# Shaping a minibinder for a thioredoxin-like protein

The target is a thioredoxin-like protein from Sordariomyceta.

Target sequence: MFRFHKPLDVITLFHKASSPTSVRLAAVLQQRSAAATEASTEDKPGRPEFKLEITENPPTPEQLQTILEYAGSKRISTIVRGATNQAEALRKFKESPDNFIRPVVVDWNNGQARAGENESEILKMLDSVRN

Starting minibinder: DLVEFVRYLFGDLSEEEARELARRILRAYREEEGGREASLEDLVDYIYRQLRQLAEEAVAQAGPENRAELRRFFRRRLMALFVLLQSAVREASQ

Predicted structure:
């Protein structure tokens, strides 16, 4: 008898350990990941289970392009310092990866990205995905 | 594991079909590098490029009215897989 193992959605926190906001966000995301796993095993309603990745590495250029597309043109300056459009953001990032403003949370499978200084927006983003 | 990622992307492949595809990708990679052992990061980039090409071929076979949606679906899954693969590379490099 074969068991099909369905791959989980992936959420990444681009973390900045020196930022109290980022540290608090990491803790909240870890709690939400654990709660989602527990609800999934009990077949309860809620956010579907997901894999949480927490990294202090900057995104690759391709990842950044995707993040900017997901965040939308109005949020580009919250993701890359001093940038008002996608081409400018990619250029500034290539000049210095430090122009990428952490924390940033990305839901790769549902196509959403948000700068992490607004925890309530990030929680809304996570809660918008339900079974 | 490459087999799991192939099955994740294409959905309907059997485990055996996914293993065969994964073997073909790895064999082609080794041949292009002249048998030289490459970094895990280089292998991940190659796998990502090969899977992206296969997804575009699947999109091309879809009806014209569904191509944009199917391309978007594959693009999201491919990026999620790339993130997982990069995470595995970082863990292996400790």

All structures and binding effects here are computed predictions, not laboratory measurements.

## Helix 4 and the binder's loops

The starting design has no reliable pose, so the binder's Ser87, in helix 4, has no known partner. Is Ser87Ala a predicted gain or loss for binding? Seemingly a gain, and this step supplies the incumbent, the best design so far. Ala87 only grazes the target's Glu53, so the benefit may come from alanine's preference for helices.

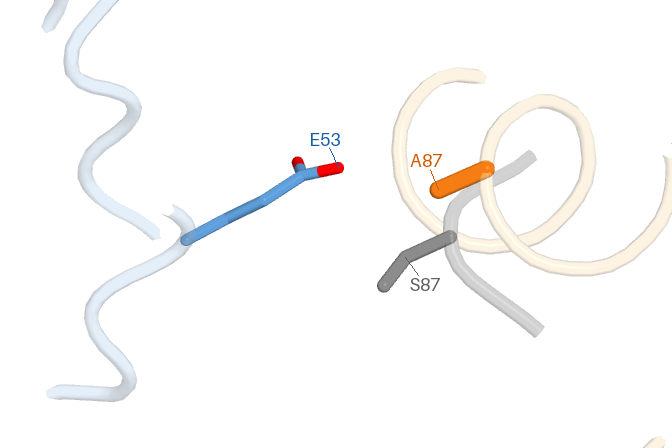
Ser87Ala near the target's Glu53, with the old side chain gray, the new one orange and target residues blue. Dashes in these pictures mark polar contacts in a single prediction; the discussion ignores those that don't recur across predictions.

One turn earlier, Val83 rests against the target's Gln63 and Trp108. Is Val83Asp expected to raise binding? No, it lowers it sharply, and no convincing pose remains. Burying a carboxylate against tryptophan probably costs too much in lost hydration.

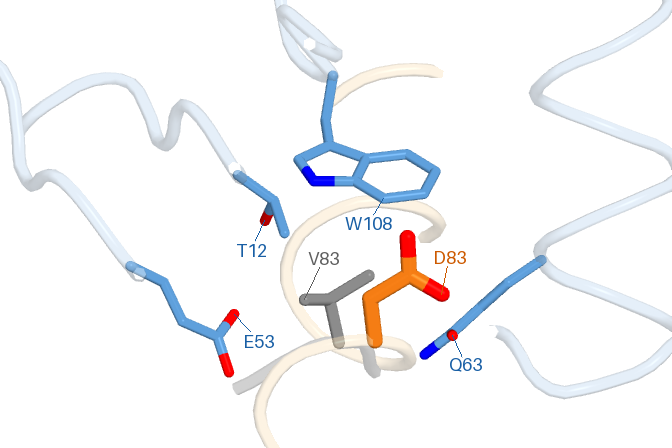
Val83Asp overlaid on the earlier pose, near the target's Glu53, Gln63 and Trp108.

The binder's Leu13, in a loop, has no lasting partner, while Met79 in helix 4 nestles among the target's Glu62, Gln63, Thr66 and Trp108. Do Leu13Met and Met79Gln together weaken predicted binding? Yes, severely, and the pose becomes uncertain. A polar amide at 79 is the likelier culprit, though this step cannot separate the substitutions.

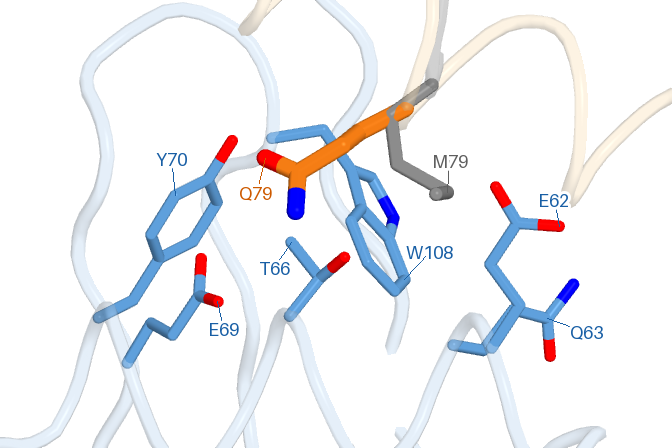
Met79Gln overlaid on the earlier pose, among the target's Glu62, Gln63, Thr66 and Trp108.

Gly11, in a binder loop, brushes the target's His5, and Leu40 in helix 3 makes no regular contact. Would you call Gly11Pro with Leu40Pro a gain or a loss? The model suggests a gain, and both join the incumbent. Neither proline holds the target, but the pose shifts. The binder's Phe5, Arg7 and Tyr8 meet the target's Pro7, Phe4 and Lys6 respectively, while helix 4 gives up some contact with the target's Val10 and Asn57. Either proline might help by restricting the backbone.

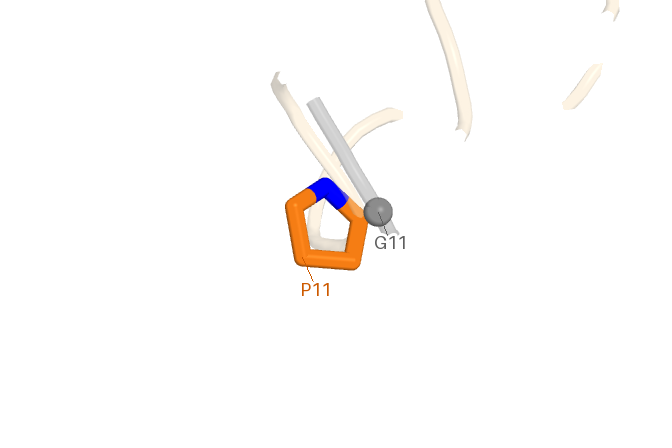
Gly11Pro, with the old binder overlaid on the new pose and no target residue near enough to draw.

Glu15, in binder helix 2, has no consistent target contact. Does Glu15Met raise computed binding? It doesn't; binding is about flat, and the incumbent stays. Met15 finds no partner either, although the binder's Leu84 regains the target's Val10.

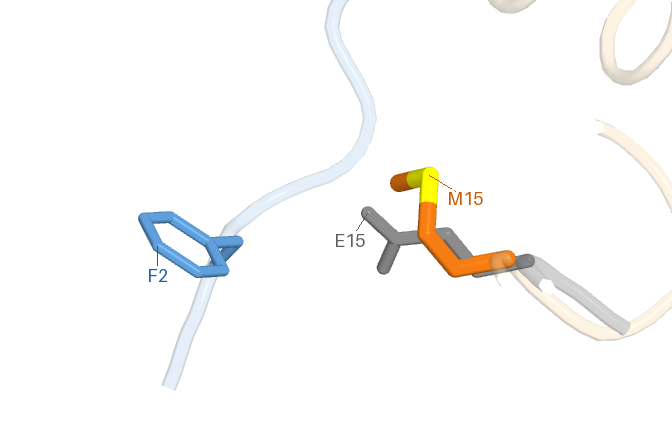
Glu15Met with the target's Phe2.

## Around the target's Trp108 and Lys51

In helix 4, Arg76 lies along the target's loop at Asn110 and Gly111, and Val83 now touches the target's Val10 and Trp108. Are Arg76Tyr and Val83Tyr predicted to weaken binding? Yes, greatly, leaving no dependable pose. The large rings may crowd the interface, but either could be responsible.

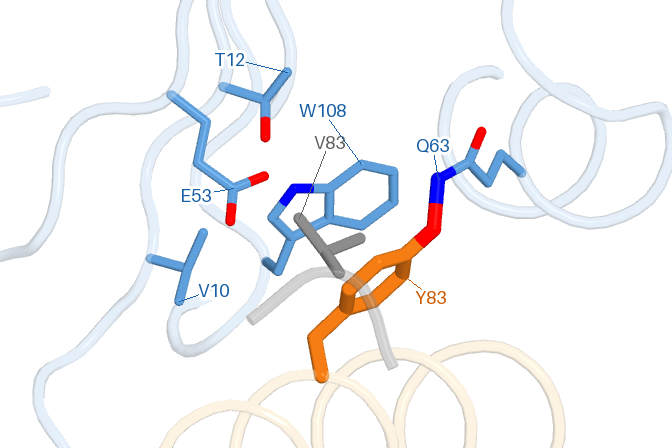
Val83Tyr near the target's Val10, Gln63 and Trp108.

The binder's Met79 sits against the target's Glu62, Gln63 and Trp108. Is Met79Val a gain or a loss in the model? A heavy loss, with no settled pose. Hydrophobicity alone seems insufficient: short, branched valine probably lacks methionine's reach, and it suits a helix less well.

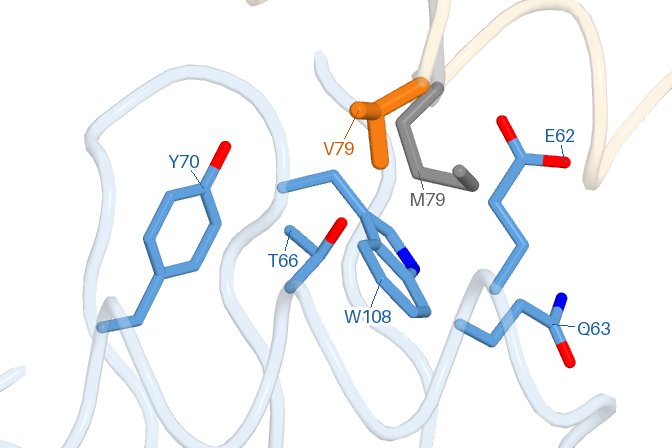
Met79Val near the target's Glu62, Gln63 and Trp108.

Late in helix 4, Arg90 and Glu91 form salt bridges with the target's Glu53 and Lys51 respectively. Should Arg90Lys with Glu91Ile raise binding? No, the prediction falls. Lys90 only skims the target's Asn57, and Ile91 has no stable partner. Losing the charge pairs is a plausible cause, though packing also loosens elsewhere.

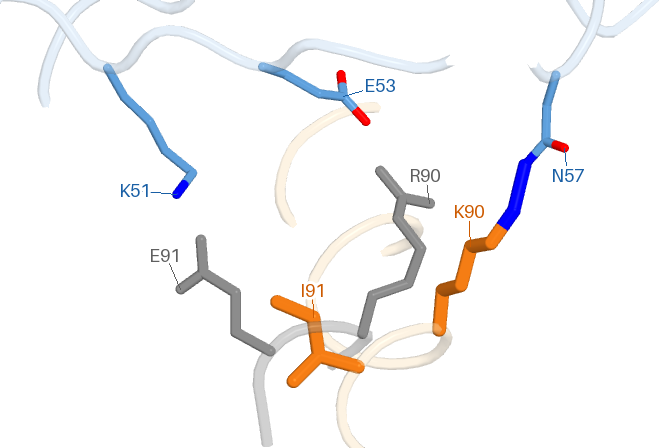
Arg90Lys and Glu91Ile near the target's Lys51, Glu53 and Asn57.

## The target's N-terminal loop and central face

Glu4, in binder helix 1, leans on the target's His5. Does Glu4Thr weaken modelled binding? No, it strengthens it and enters the incumbent. Thr4 settles against the target's Phe4 and Pro7, whose nonpolar rings probably suit its methyl group better than a carboxylate.

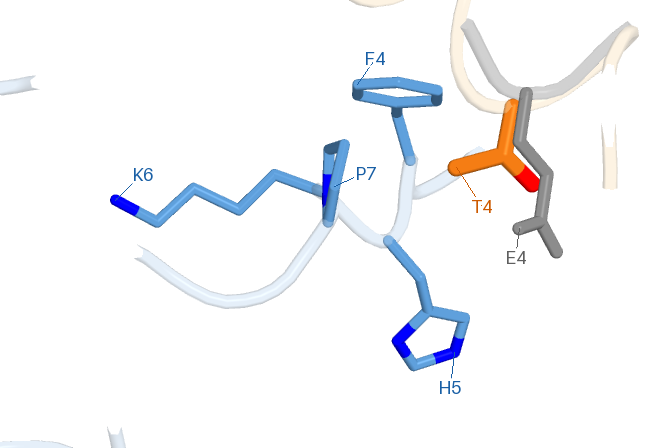
Glu4Thr beside the target's Phe4, His5, Lys6 and Pro7.

The binder's Leu84 contacts Val10 and Lys51 on the target's strands. Which way does Leu84Ile move predicted binding? Steeply down. Ile84 keeps Val10 but loses Lys51, and the binder's Arg76 and Ala80 lose contacts with the target's Asn109–Gly111 loop. Branching closer to the backbone may change how the helix sits, and a new hydrogen bond from binder Gln86 to target Gln63 does not compensate.

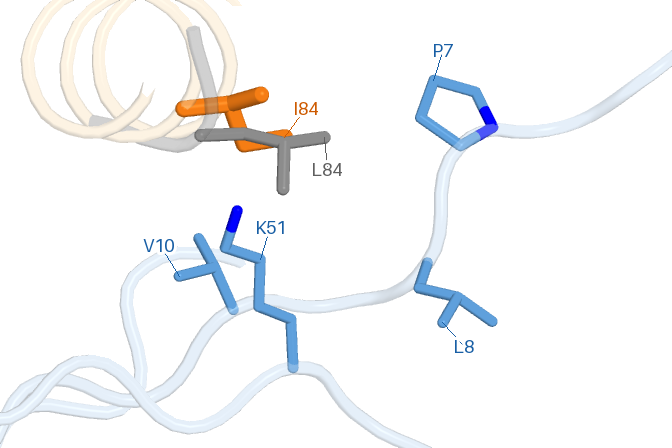
Leu84Ile near the target's Pro7, Val10 and Lys51.

The binder's Glu91 pairs with the target's Lys51. Does Glu91Arg raise the expected binding? It doesn't; it lowers it. Arg91 finds a salt bridge with the target's Glu53, but also brings a positive charge close to Lys51. That repulsion, along with lost helix 1 contacts, likely outweighs the new pair.

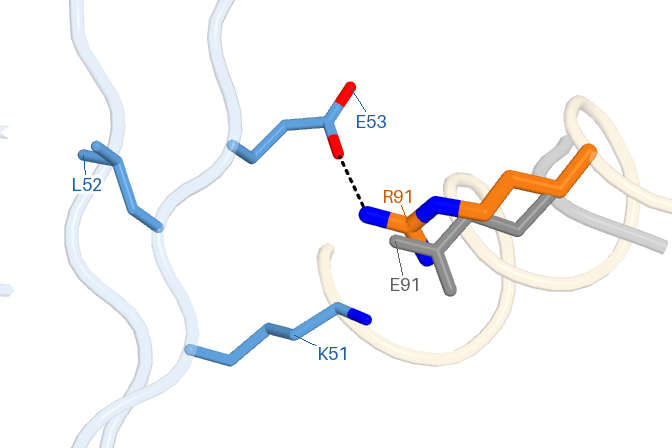
Glu91Arg near the target's Lys51 and Glu53.

Back at the center, binder Met79 is surrounded by the target's Glu62, Gln63, Thr66 and Trp108. Does Met79Trp weaken binding in the prediction? Yes, drastically, and the binder cannot be placed with confidence. Where valine seemed too short, a rigid indole is probably too bulky.

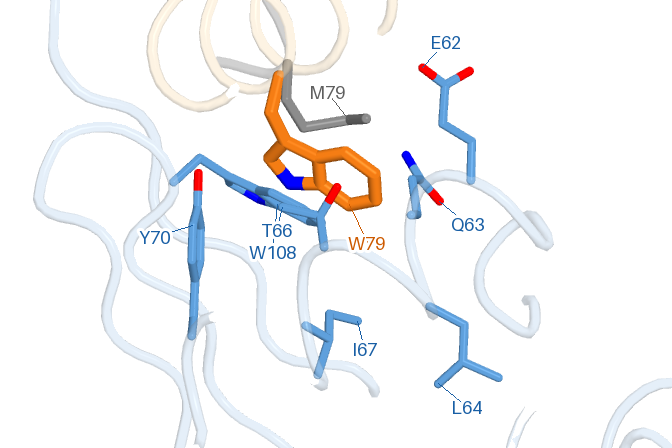
Met79Trp overlaid on the earlier pose, among the target's Glu62, Gln63, Thr66 and Trp108.

The binder's Val83 touches the target's Val10 and Trp108, and its Glu91 pairs with the target's Lys51. Is Val83Ser with Glu91Arg a computed gain or loss? Apparently a large loss. Ser83 hydrogen-bonds to the target's Gln63 and Trp108 but leaves Val10, Arg91 again approaches Lys51, and helix 1 sheds contacts. Glu91Arg alone cost less, suggesting that hydrogen bonds at 83 are a poor trade for nonpolar packing.

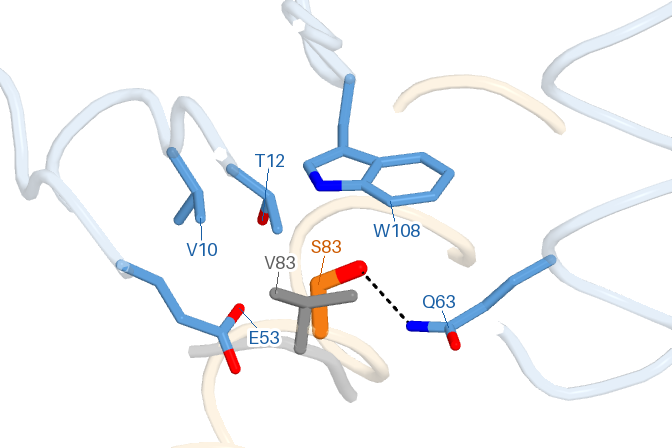
Val83Ser near the target's Val10, Gln63 and Trp108.

## The target's Thr66 helix and the interface edges

The binder's Thr4 meets the target's Phe4 and Pro7, while Arg76 runs along the target's Asn109, Asn110 and Gly111. Are Thr4Glu and Arg76Gly expected to raise binding? No, they lower it. The pose shifts, Glu4 retains only Pro7, and Gly76 makes just glancing contacts. Both may contribute, since one reverses an earlier gain and the other removes a long side chain from the loop.

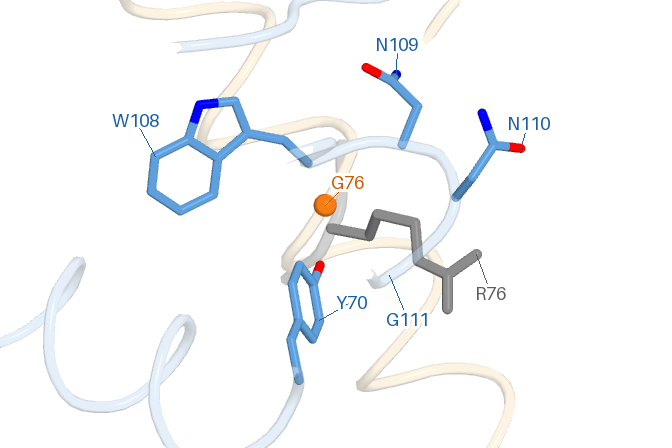
Arg76Gly near the target's Tyr70 and Trp108–Gly111 loop.

The binder's Arg75 forms a salt bridge with the target's Glu69, next to Arg76 on the target's Asn109–Gly111 loop. Do Arg75Leu and Arg76His weaken predicted binding? Yes, considerably. Leu75 merely brushes the target's Thr66, Glu69 and Tyr70, while His76 touches Tyr70 and Gly111 but misses both asparagines. Losing a polar partner at 75 and reach at 76 could each matter.

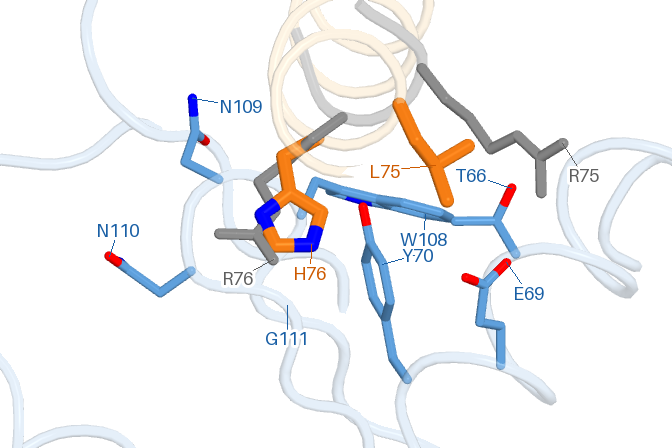
Arg75Leu and Arg76His near the target's Thr66, Glu69, Tyr70 and Asn109–Gly111 loop.

Asp1, at the binder's tip, has no persistent target contact. Is Asp1Ser a gain or a loss? The calculation says a gain, so the incumbent takes it. Ser1 has no partner either. The binder's Ala87 picks up the target's Glu53 and Arg76 lets go of the target's Asn110, but these contacts don't explain the result.

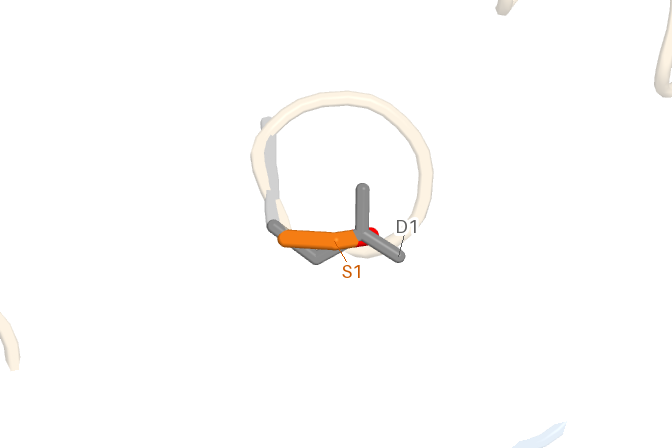
Asp1Ser, with no target residue near enough to draw.

The binder's Met79 still rests on the target's Glu62, Gln63 and Trp108. Can Met79Gln, this time alone, raise modelled binding? It can't; binding plunges and no trustworthy pose survives. Glutamine is close to methionine in length, so the site appears to need nonpolar character as well as the right shape.

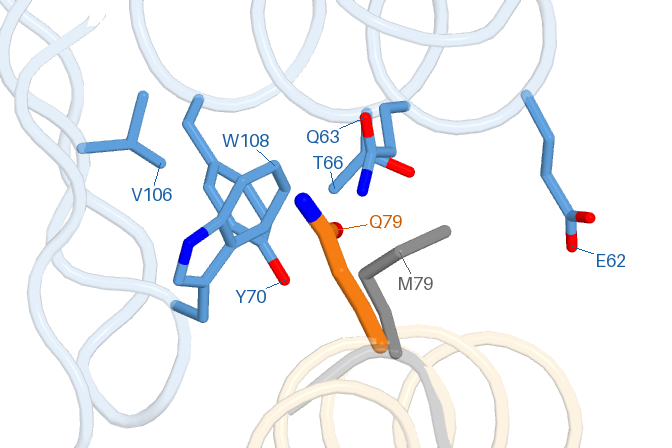
Met79Gln overlaid on the earlier pose, near the target's Glu62, Gln63 and Trp108.

In helix 4, Arg75 pairs with the target's Glu69, and Phe82 has no regular partner. Do Arg75His and Phe82Leu weaken expected binding? No, they strengthen it, and both are carried forward. His75 trades the salt bridge for packing and a hydrogen bond with the target's Thr66, while Leu82 stays unengaged. The binder's Arg76 regains the target's Asn110, and Met79 loses the target's Gln63. Histidine's snug polar contact is a plausible explanation, but Leu82 may contribute.

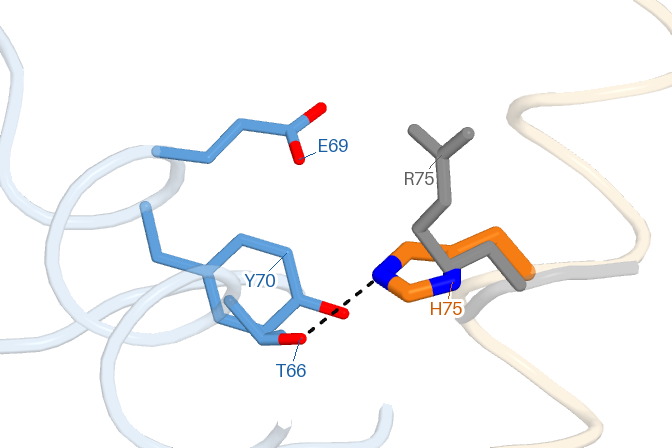
Arg75His near the target's Thr66, Glu69 and Tyr70.

Now binder His75 holds the target's Thr66, and Glu91 still pairs with the target's Lys51. Is His75Thr with Glu91Tyr a predicted gain or loss? Seemingly a major loss. Neither new side chain keeps a target contact, so helix 4 probably suffers from losing an anchor at each end of its binding face.

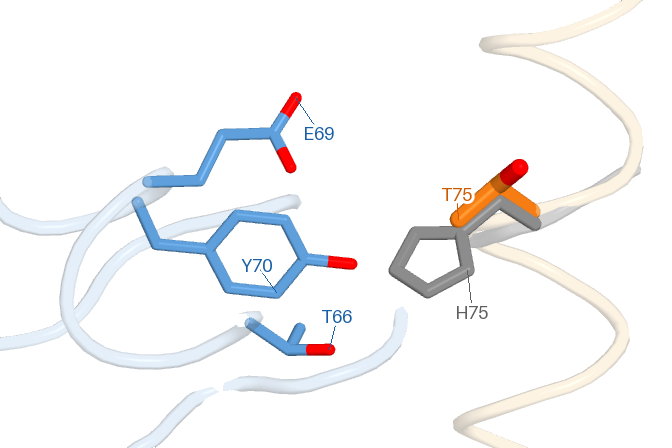
His75Thr near the target's Thr66, Glu69 and Tyr70.

## The whole interface

The best design carries Asp1Ser, Glu4Thr, Gly11Pro, Leu40Pro, Arg75His, Phe82Leu and Ser87Ala. It is predicted to bind far better than the start, with a confidently modelled interface.

Final sequence: SLVTFVRYLFPDLSEEEARELARRILRAYREEEGGREASPEDLVDYIYRQLRQLAEEAVAQAGPENRAELRRFFHRRLMALLVLLQAAVREASQ

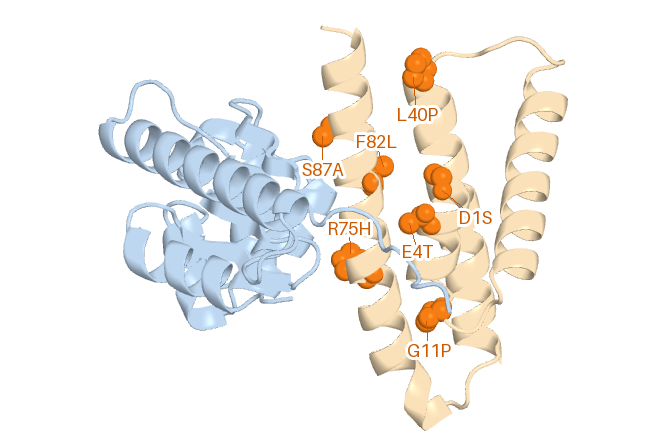
The final complex, with the target pale blue, the binder pale orange and side chains that differ from the start as orange spheres.

The predictions favor a closely fitted nonpolar center on binder helix 4: flexible Met79 against the target's Glu62 and Trp108, small Ala80 against Trp108 and Asn109, compact Val83 against Val10 and Trp108, and Leu84 against Val10 and Lys51.

Around that center they favor polar partners, though several were changed only in pairs. The binder's His75 hydrogen-bonds to the target's Thr66, long Arg76 follows the target's Asn109–Gly111 loop, and positive Arg90 and negative Glu91 complement the target's Glu53 and Lys51. The binder's Thr4, Phe5, Tyr8 and Leu81 offer nonpolar surface to the target's Pro7. Binder Tyr8 and Tyr48, never varied, add hydrogen bonds to the target's Asn109 and Glu62 respectively.

The predictions argue against polar or differently sized side chains at binder positions 79 and 83, isoleucine at 84, and giving up the negative charge that faces the target's Lys51.